Biochemist: The starting design is a 70-residue minibinder against a bacterial Lcl C-terminal domain-containing protein.

Target: MKTSIFLTLVFLSSLADAQICNPHIVDNWKNSRYDNNLDGTVTDKQTKLMWKRCAEGLEGVGCSIGGTPEVVWKKALELAEISKFAGYNDWRLPNIKELASLVKRNCYLPSINKESFPEMSQGFFWSSSPGFYRPHHIYDHQSLQLSFASGRERKKIRNSKLGGGLALLVRLGQ

Starting design: SKEELLKLLKKKGFNKSADDPEEELDLKKIKEENVLIGKRTTKKGEKVYAFAIEDENGERHVIFVKMDEI

Computed backbone of the complex, before any changes:
């Protein structure tokens, strides 16, 4: 069994390299879609959602300070619930459709607007969306995740000993 | 060339997505027009190709292959 190569490569691919983009696909995720509110938040004008610019654990204008530990799903929900970031108290974990709305379909590595979401991690982010419903199966304990490496979605066991997921917070903007 | 690299990818059988190592792609169904290739350098200084692939079902994948293994 091959050891750890995926984790190492995925983590390293988020550091400095240019996005891989298809010029034949229309770019609906241009800089002009997003307003940088200059308080650590970004408003997506198309969805009217407000996002934290940095994944949980990161801070600073470039999201370059701190780290992004993986957490279990319950902890990701708690991070949103307790957050008072930028003076707001209605932060929440996004559902899978909200996360998918950020996916820049014309690009990979990352599949997200880099100016609006600097240094966005290319690992898997938790959503509030439950996994596929099957009574009495392992899938009953799963929630959906999304990766900004490619925009792929996957199911992940909520309290896995084999790892968790990252968190990005959202709220309804005004 | 892109065509040559994709042929080597298929010959060597590197079919596991970096995002989901449990998922194996059917490389024979991957068309060149649905593949983008970029280069990356790991923290150890190793050079890899990144194959960004849209599969036959429209699912998006990335495969990393060390340049010295292809």
């Amino acid at each position: 069994m091959k050891t750890s190569i995926f984790l190492t490569l995925v983590f390293l691919s988020s550091l400095a390299d240019a996005q891989i983009c298809n010029p034949h696909i229309v770019d609906n995720w241009k800089n002009s879609r997003y307003d940088n509110n200059l308080d650590g938040t970004v408003t997506d004008k198309q969805t009217k959602l407000m996002w934290k610019r940095c994944a949980e654990g990161l801070e600073g204008v470039g999201c370059s300070i701190g780290g992004t530990p993986e957490v279990v799903w319950k902890k990701a929900l708690e991070l949103a619930e307790i957050s008072k970031f930028a003076g707001y108290n209605d932060w929440r974990l996004p559902n899978i459709k909200e996360l998918a709305s950020l996916v820049k379909r014309n690009c990979y590595l990352p599949s997200i607007n880099k100016e609006s979401f600097p240094e966005m991690s290319q690992g898997f982010f938790w959503s509030s969306s439950p996994g596929f419903y099957r009574p009495h199966h392992i899938y009953d304990h799963q929630s959906l995740q999304l990766s900004f490496a490619s925009g792929r979605e996957r199911k992940k066991i909520r309290n896995s000993k084999l790892g968790g997921g990252l968190a990005l917070l959202v709220r309804l903007g005004q | 060339s892109k065509e040559e690299l994709l042929k080597l990818l298929k010959k060597k059988g590197f079919n596991k997505s970096a995002d989901d190592p449990e998922e194996e792609l059917d490389l024979k169904k991957i068309k060149e027009e649905n593949v983008l290739i970029g280069k990356r350098t790991t923290k150890k200084g190793e050079k890899v190709y990144a194959f960004a692939i849209e599969d036959e079902n429209g699912e998006r994948h990335v495969i990393f292959v060390k340049m010295d293994e292809i």

How does it sit?

Structural biologist: The structures and outcomes here are computed, so every effect on binding is a prediction. The binder lays several strands against target loops around I20, Y108 and L109. Its D19 hydrogen-bonds to target S150, while its D20, E23 and E59 form salt bridges with target R152. This design is our initial template.

Biochemist: What happens with I53E+R60H?

Structural biologist: Binder I53 grazes target Y108. Binder R60 hydrogen-bonds to target S111 and the backbone of R105, C107 and S150, and lies against Y108. The design is expected to be a much weaker binder, with no reliable pose. Histidine probably cannot span arginine's network, though the new charge at 53 may also matter.

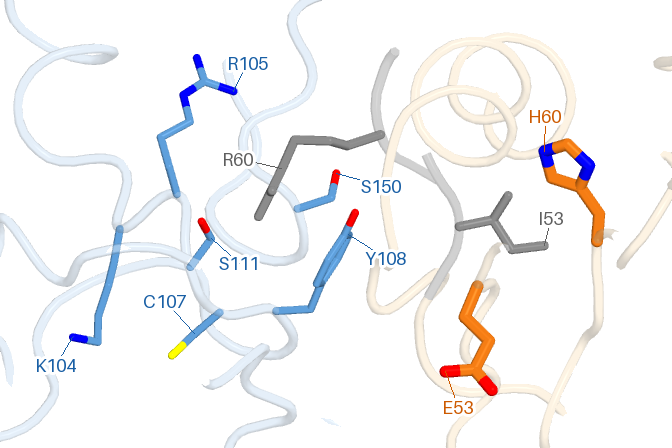
R60H+I53E overlaid on the template's pose near target R105, Y108 and S150, with old side chains gray, new ones orange and target residues blue. The close-ups each come from a single predicted structure, whose polar contacts are dashed; the text follows the consensus of the predictions, so the two can differ.

Biochemist: And P21W+A52L+E59L?

Structural biologist: Binder P21 has no steady contact, A52 rests on target Y108, and E59 pairs with target R152. A much weaker binder is expected, and its placement is uncertain. Leucine may crowd Y108 where alanine fits, and a salt bridge is forfeited, but these effects cannot be separated.

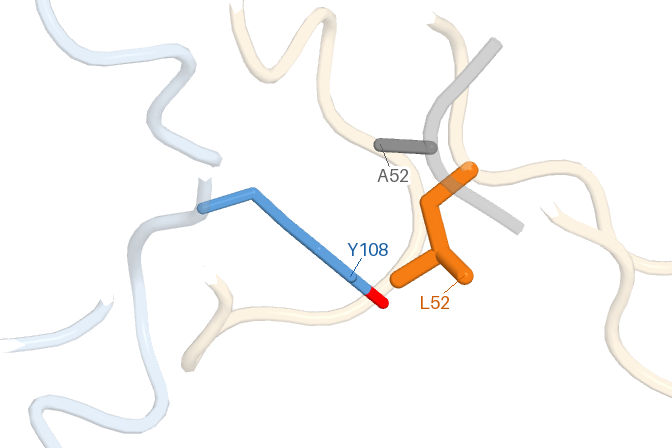
A52L overlaid on the template's pose beside target Y108.

Biochemist: What about G38Y+H61E?

Structural biologist: Both positions sit at the margin of contact, G38 near target I20 and H61 near target Y108 and R152. This design is expected to be a far weaker binder. No dependable pose emerges, and such light contacts explain little, although there may be no room for a ring in place of glycine.

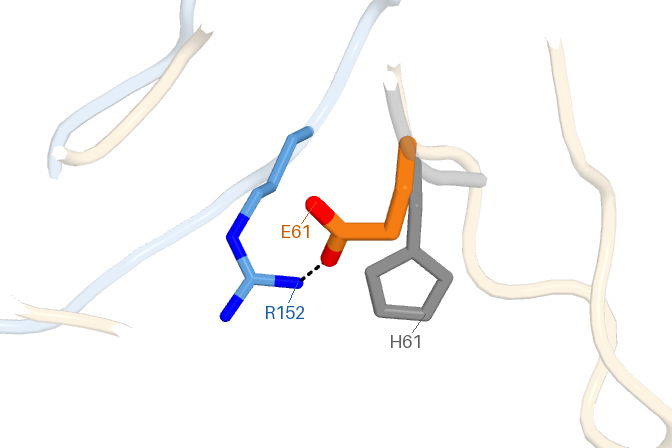
H61E with target R152.

Biochemist: How does L36F+R60E fare?

Structural biologist: Binder L36 nestles against target I20, C21, N22 and Y108, and R60 holds its hydrogen-bond network. The prediction is a much weaker binder without a settled pose. Glutamate might seem suited to nearby target R105, but it cannot donate hydrogen bonds to backbone carbonyls. Phenylalanine could also overfill the leucine's site.

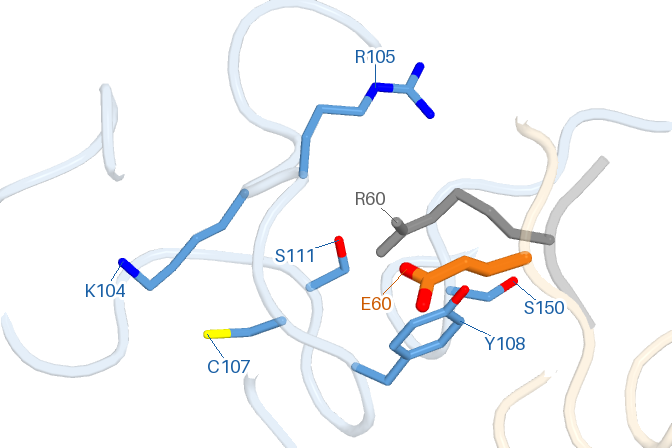
R60E overlaid on the template's pose near target R105, C107 and S150.

Biochemist: What does D20N+I53K+F64Y do?

Structural biologist: Binder D20 pairs with target R152, I53 skims target Y108, and F64 contacts target L9 and L109. It is expected to be a much weaker binder, and cannot be placed with confidence. Neutralizing the aspartate or bringing a hydroxyl among leucines could each be costly.

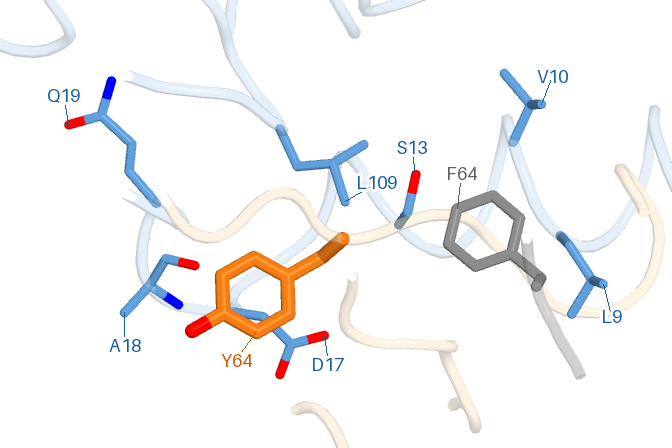
F64Y overlaid on the template's pose near target L9 and L109.

Biochemist: And P21V+R60I+F64W?

Structural biologist: Binder P21 has no regular partner, R60 bonds to the target's backbone, and F64 lies on the target's leucines. We expect a far weaker binder, again with an unresolved pose. Isoleucine's side chain offers no hydrogen bonds, and tryptophan may be too bulky.

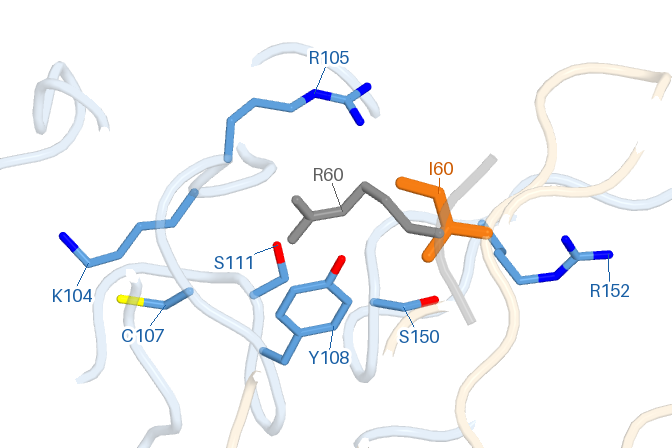
R60I overlaid on the template's pose near target R105, Y108 and S150.

Biochemist: What comes of K43V+R60M+F64Y?

Structural biologist: Binder K43 leans on target F11, while R60 and F64 have the contacts just described. This too is expected to be a much weaker binder, with no trustworthy pose. Methionine mimics arginine's flexible stem but lacks its polar head, a plausible cause, although the other replacements may contribute.

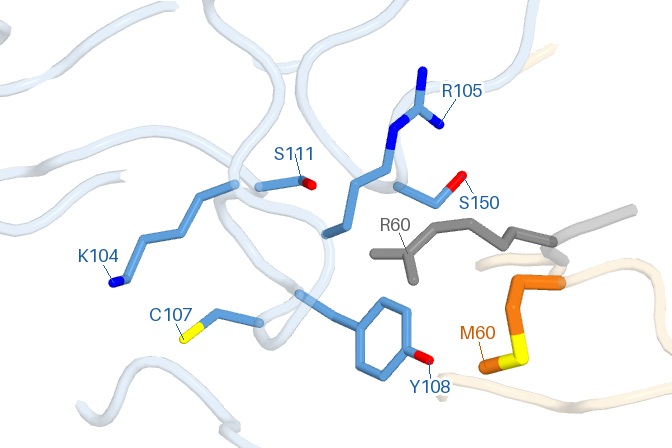
R60M with target R105, C107, Y108 and S150.

Biochemist: How about K16F+E23D+R40G?

Structural biologist: Binder K16 makes no lasting contact, and E23 pairs with target R152. Binder R40 lies along target D17, I20 and L109 and hydrogen-bonds to the backbone of A18. A far weaker binder is expected, with no clear placement. Glycine removes that whole side chain and may loosen the strand.

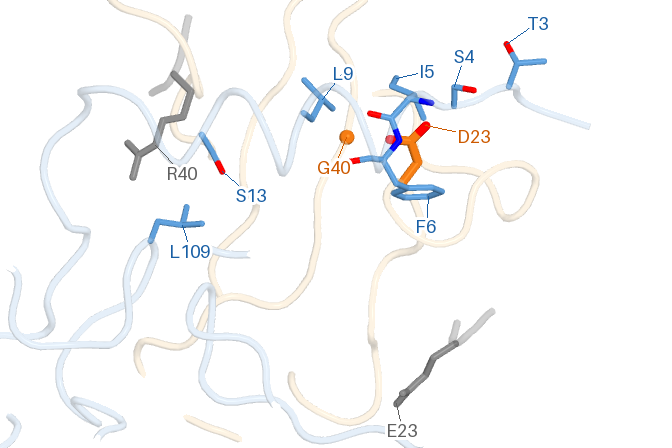
R40G+E23D overlaid on the template's pose near target L9, S13 and L109.

Biochemist: And K16I+E23P?

Structural biologist: Of these, only E23 has a steady partner, target R152. The design is expected to be a much weaker binder, and its pose is undetermined. Proline removes the charge and restricts the backbone, perhaps distorting the loop that carries binder D19 and D20.

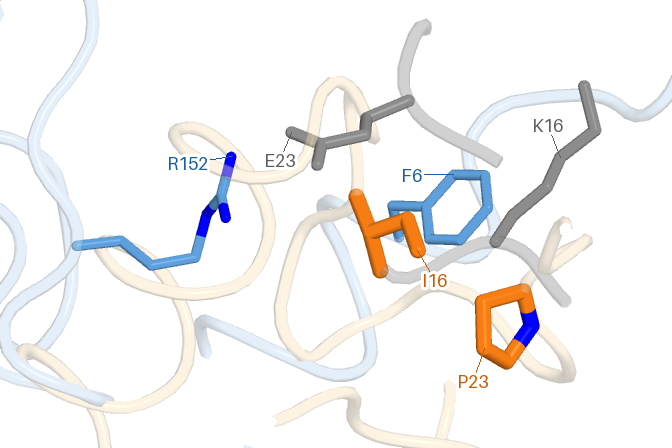
E23P+K16I overlaid on the template's pose with target F6 and R152.

Biochemist: What is the effect of A18D+A50V?

Structural biologist: Binder A18 has no consistent contact, and A50 just reaches target I20 and L109. The expected result is a weaker binder. V50 now packs against both residues and D18 finds no partner, while binder D19 loses target F124. The added acid may unsettle an already acidic loop, or valine may nudge the surfaces apart.

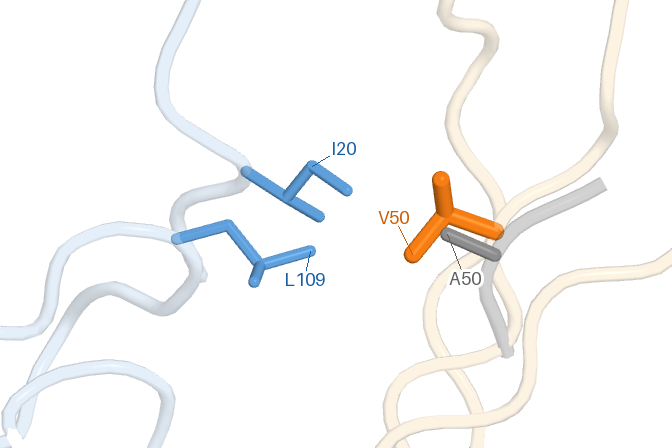
A50V with target I20 and L109.

Biochemist: And A18F+E23W?

Structural biologist: Binder A18 is free of the target, and E23 has its salt bridge to target R152. This is expected to be a weaker binder. F18 reaches target L7, and W23 lies against R152 without pairing charges. The new packing apparently fails to offset the lost salt bridge or the bulk added to the loop.

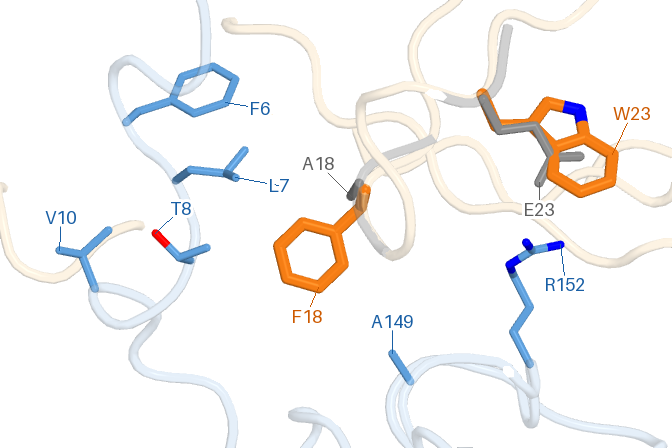
A18F+E23W with target L7 and R152.

Biochemist: What about N15V+E24V?

Structural biologist: Neither binder residue steadily touches the target. The design is expected to be a stronger binder, and becomes the template. V15 brushes target F6, and V24 still has no partner. Elsewhere, binder D20 gains target F124, and the backbone of binder T41 hydrogen-bonds with target S13. Both replacements lie in strands, which valine favors, so the benefit may come indirectly from a steadier fold.

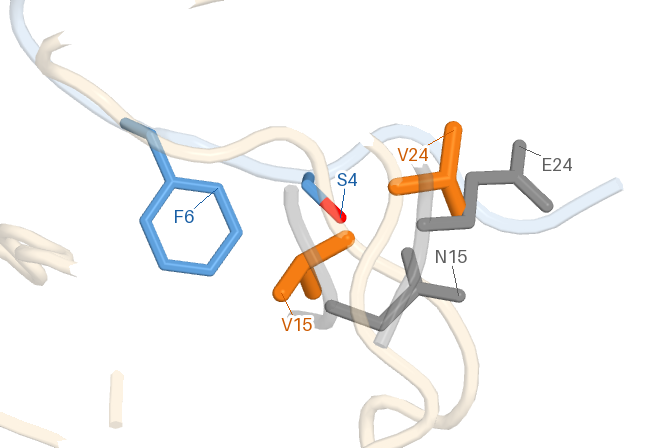
N15V+E24V with target S4 and F6.

Biochemist: How does F14K+S17L+E54I compare with that template?

Structural biologist: Binder F14 grazes target S4, S17 has no steady contact, and E54 skims target Y108. A stronger binder is expected, so this becomes the template, retaining both valines. L17 packs against target R152, while K14 and I54 only brush target T3 and Y108, respectively. Binder D20 gains target R154, and binder V62 gains target Y108 and S150. Binder E23 lets go of R152, and T41 loses its backbone-to-backbone bond with target S13. Leucine may help by covering the arginine's nonpolar stem, but the credit belongs to the set.

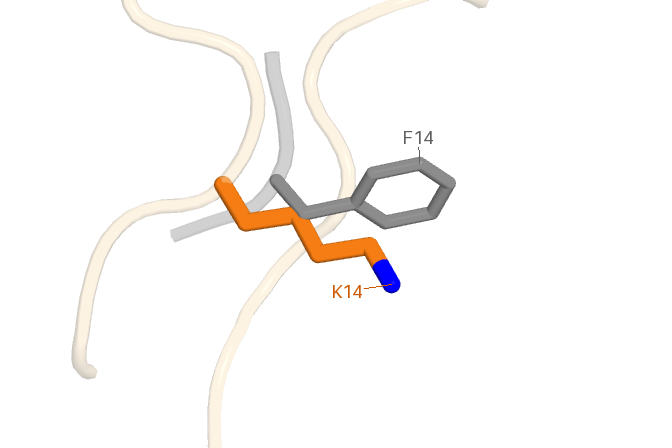
F14K, with no target residue near enough to be drawn.

Biochemist: What happens with L17S+D19R?

Structural biologist: Binder L17 rests on target R152. Binder D19 lies against target F124 and A149 and hydrogen-bonds to S147 and S150. The design is expected to be a much weaker binder. S17 loses contact, and R19 keeps only F124. Binder E23 and E59 now pair with R152, but D20 loses that salt bridge and its contact with R154, and V62 leaves Y108. Arginine probably suits neither the target's serines nor its nearby positive charges.

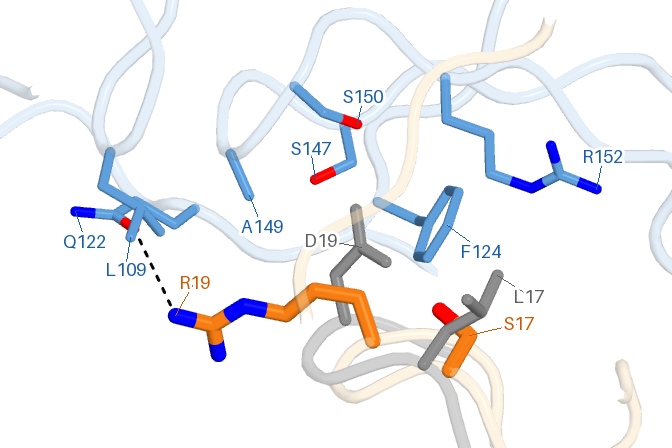
D19R+L17S with target F124, S147, S150 and R152.

Biochemist: And K16Q+R60V+F64I?

Structural biologist: Binder K16 has no steady partner, R60's hydrogen bonds now include target Y108, and F64 sits on target L7 and L109. We expect a much weaker binder. The pose shifts: V60 retains only packing on Y108, I64 moves to target V10 and L15, and Q16 meets target L7. Binder A18 and K43 pick up target L12 and S14, respectively, while V62 loses Y108. Those gains seem a poor substitute for the arginine's network.

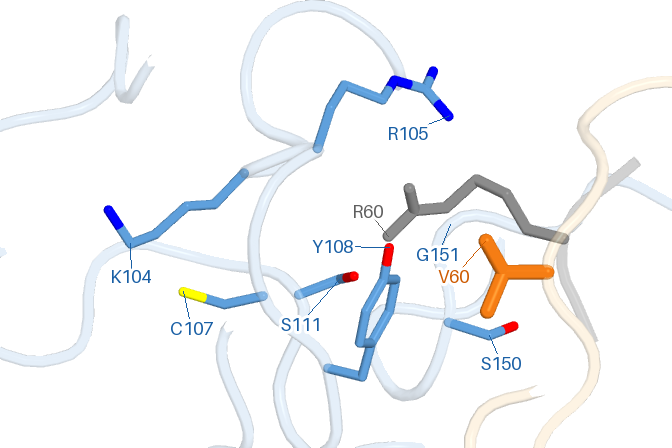
R60V with target R105, Y108, S111 and S150.

Biochemist: What does L17A+E46N do?

Structural biologist: Binder L17 covers target R152, and E46 has no regular contact. This design is expected to be a weaker binder. Neither new residue holds a contact, the pose shifts, and binder E23 pairs with R152 again. As with serine, a short side chain at 17 leaves the arginine, suggesting that leucine's packing matters, though neither replacement appears alone.

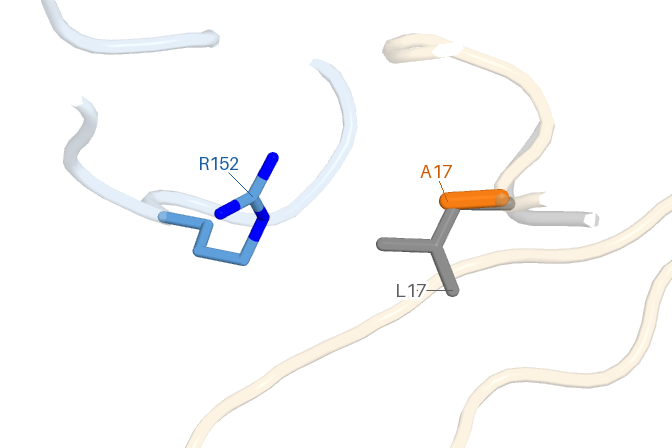
L17A with target R152.

Biochemist: Which design comes out best overall?

Structural biologist: The one carrying F14K+N15V+S17L+E24V+E54I. It is expected to be a much stronger binder than the start, and its interface is predicted with confidence.

Final design: SKEELLKLLKKKGKVKLADDPEEVLDLKKIKEENVLIGKRTTKKGEKVYAFAIIDENGERHVIFVKMDEI

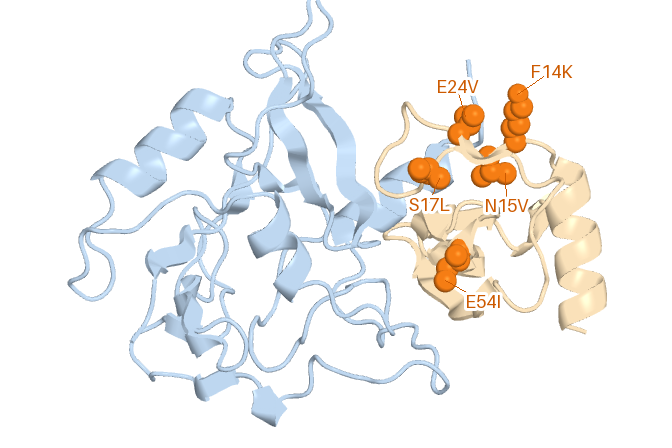
The final complex, with the target pale blue, the binder pale orange and side chains that differ from the start shown as orange spheres.

Biochemist: So what does this target want from a binder?

Structural biologist: The predictions favor arginine at binder position 60, long enough to donate hydrogen bonds to the backbone of target R105, C107 and S150. Every design replacing it is expected to be a much weaker binder, although each has other changes too.

They also favor a loop with leucine at 17 against target R152, aspartate at 19 for target S147 and S150, and aspartate at 20 for target R152 and R154. Binder E23's salt bridge appears dispensable in that arrangement.

Around target I20, Y108 and L109, they favor the nonpolar surface of binder L36, A52, V62 and F64, with binder R40 pairing with target D17 and bonding to nearby backbone. Valines at 15 and 24 may support this from outside the main interface.

The predictions argue against shortening binder L17, removing the acids at 19 and 20, putting proline at 23, or enlarging side chains at 36, 38, 50, 52 and 64. Each warning comes from combined replacements, so none is settled for a single position.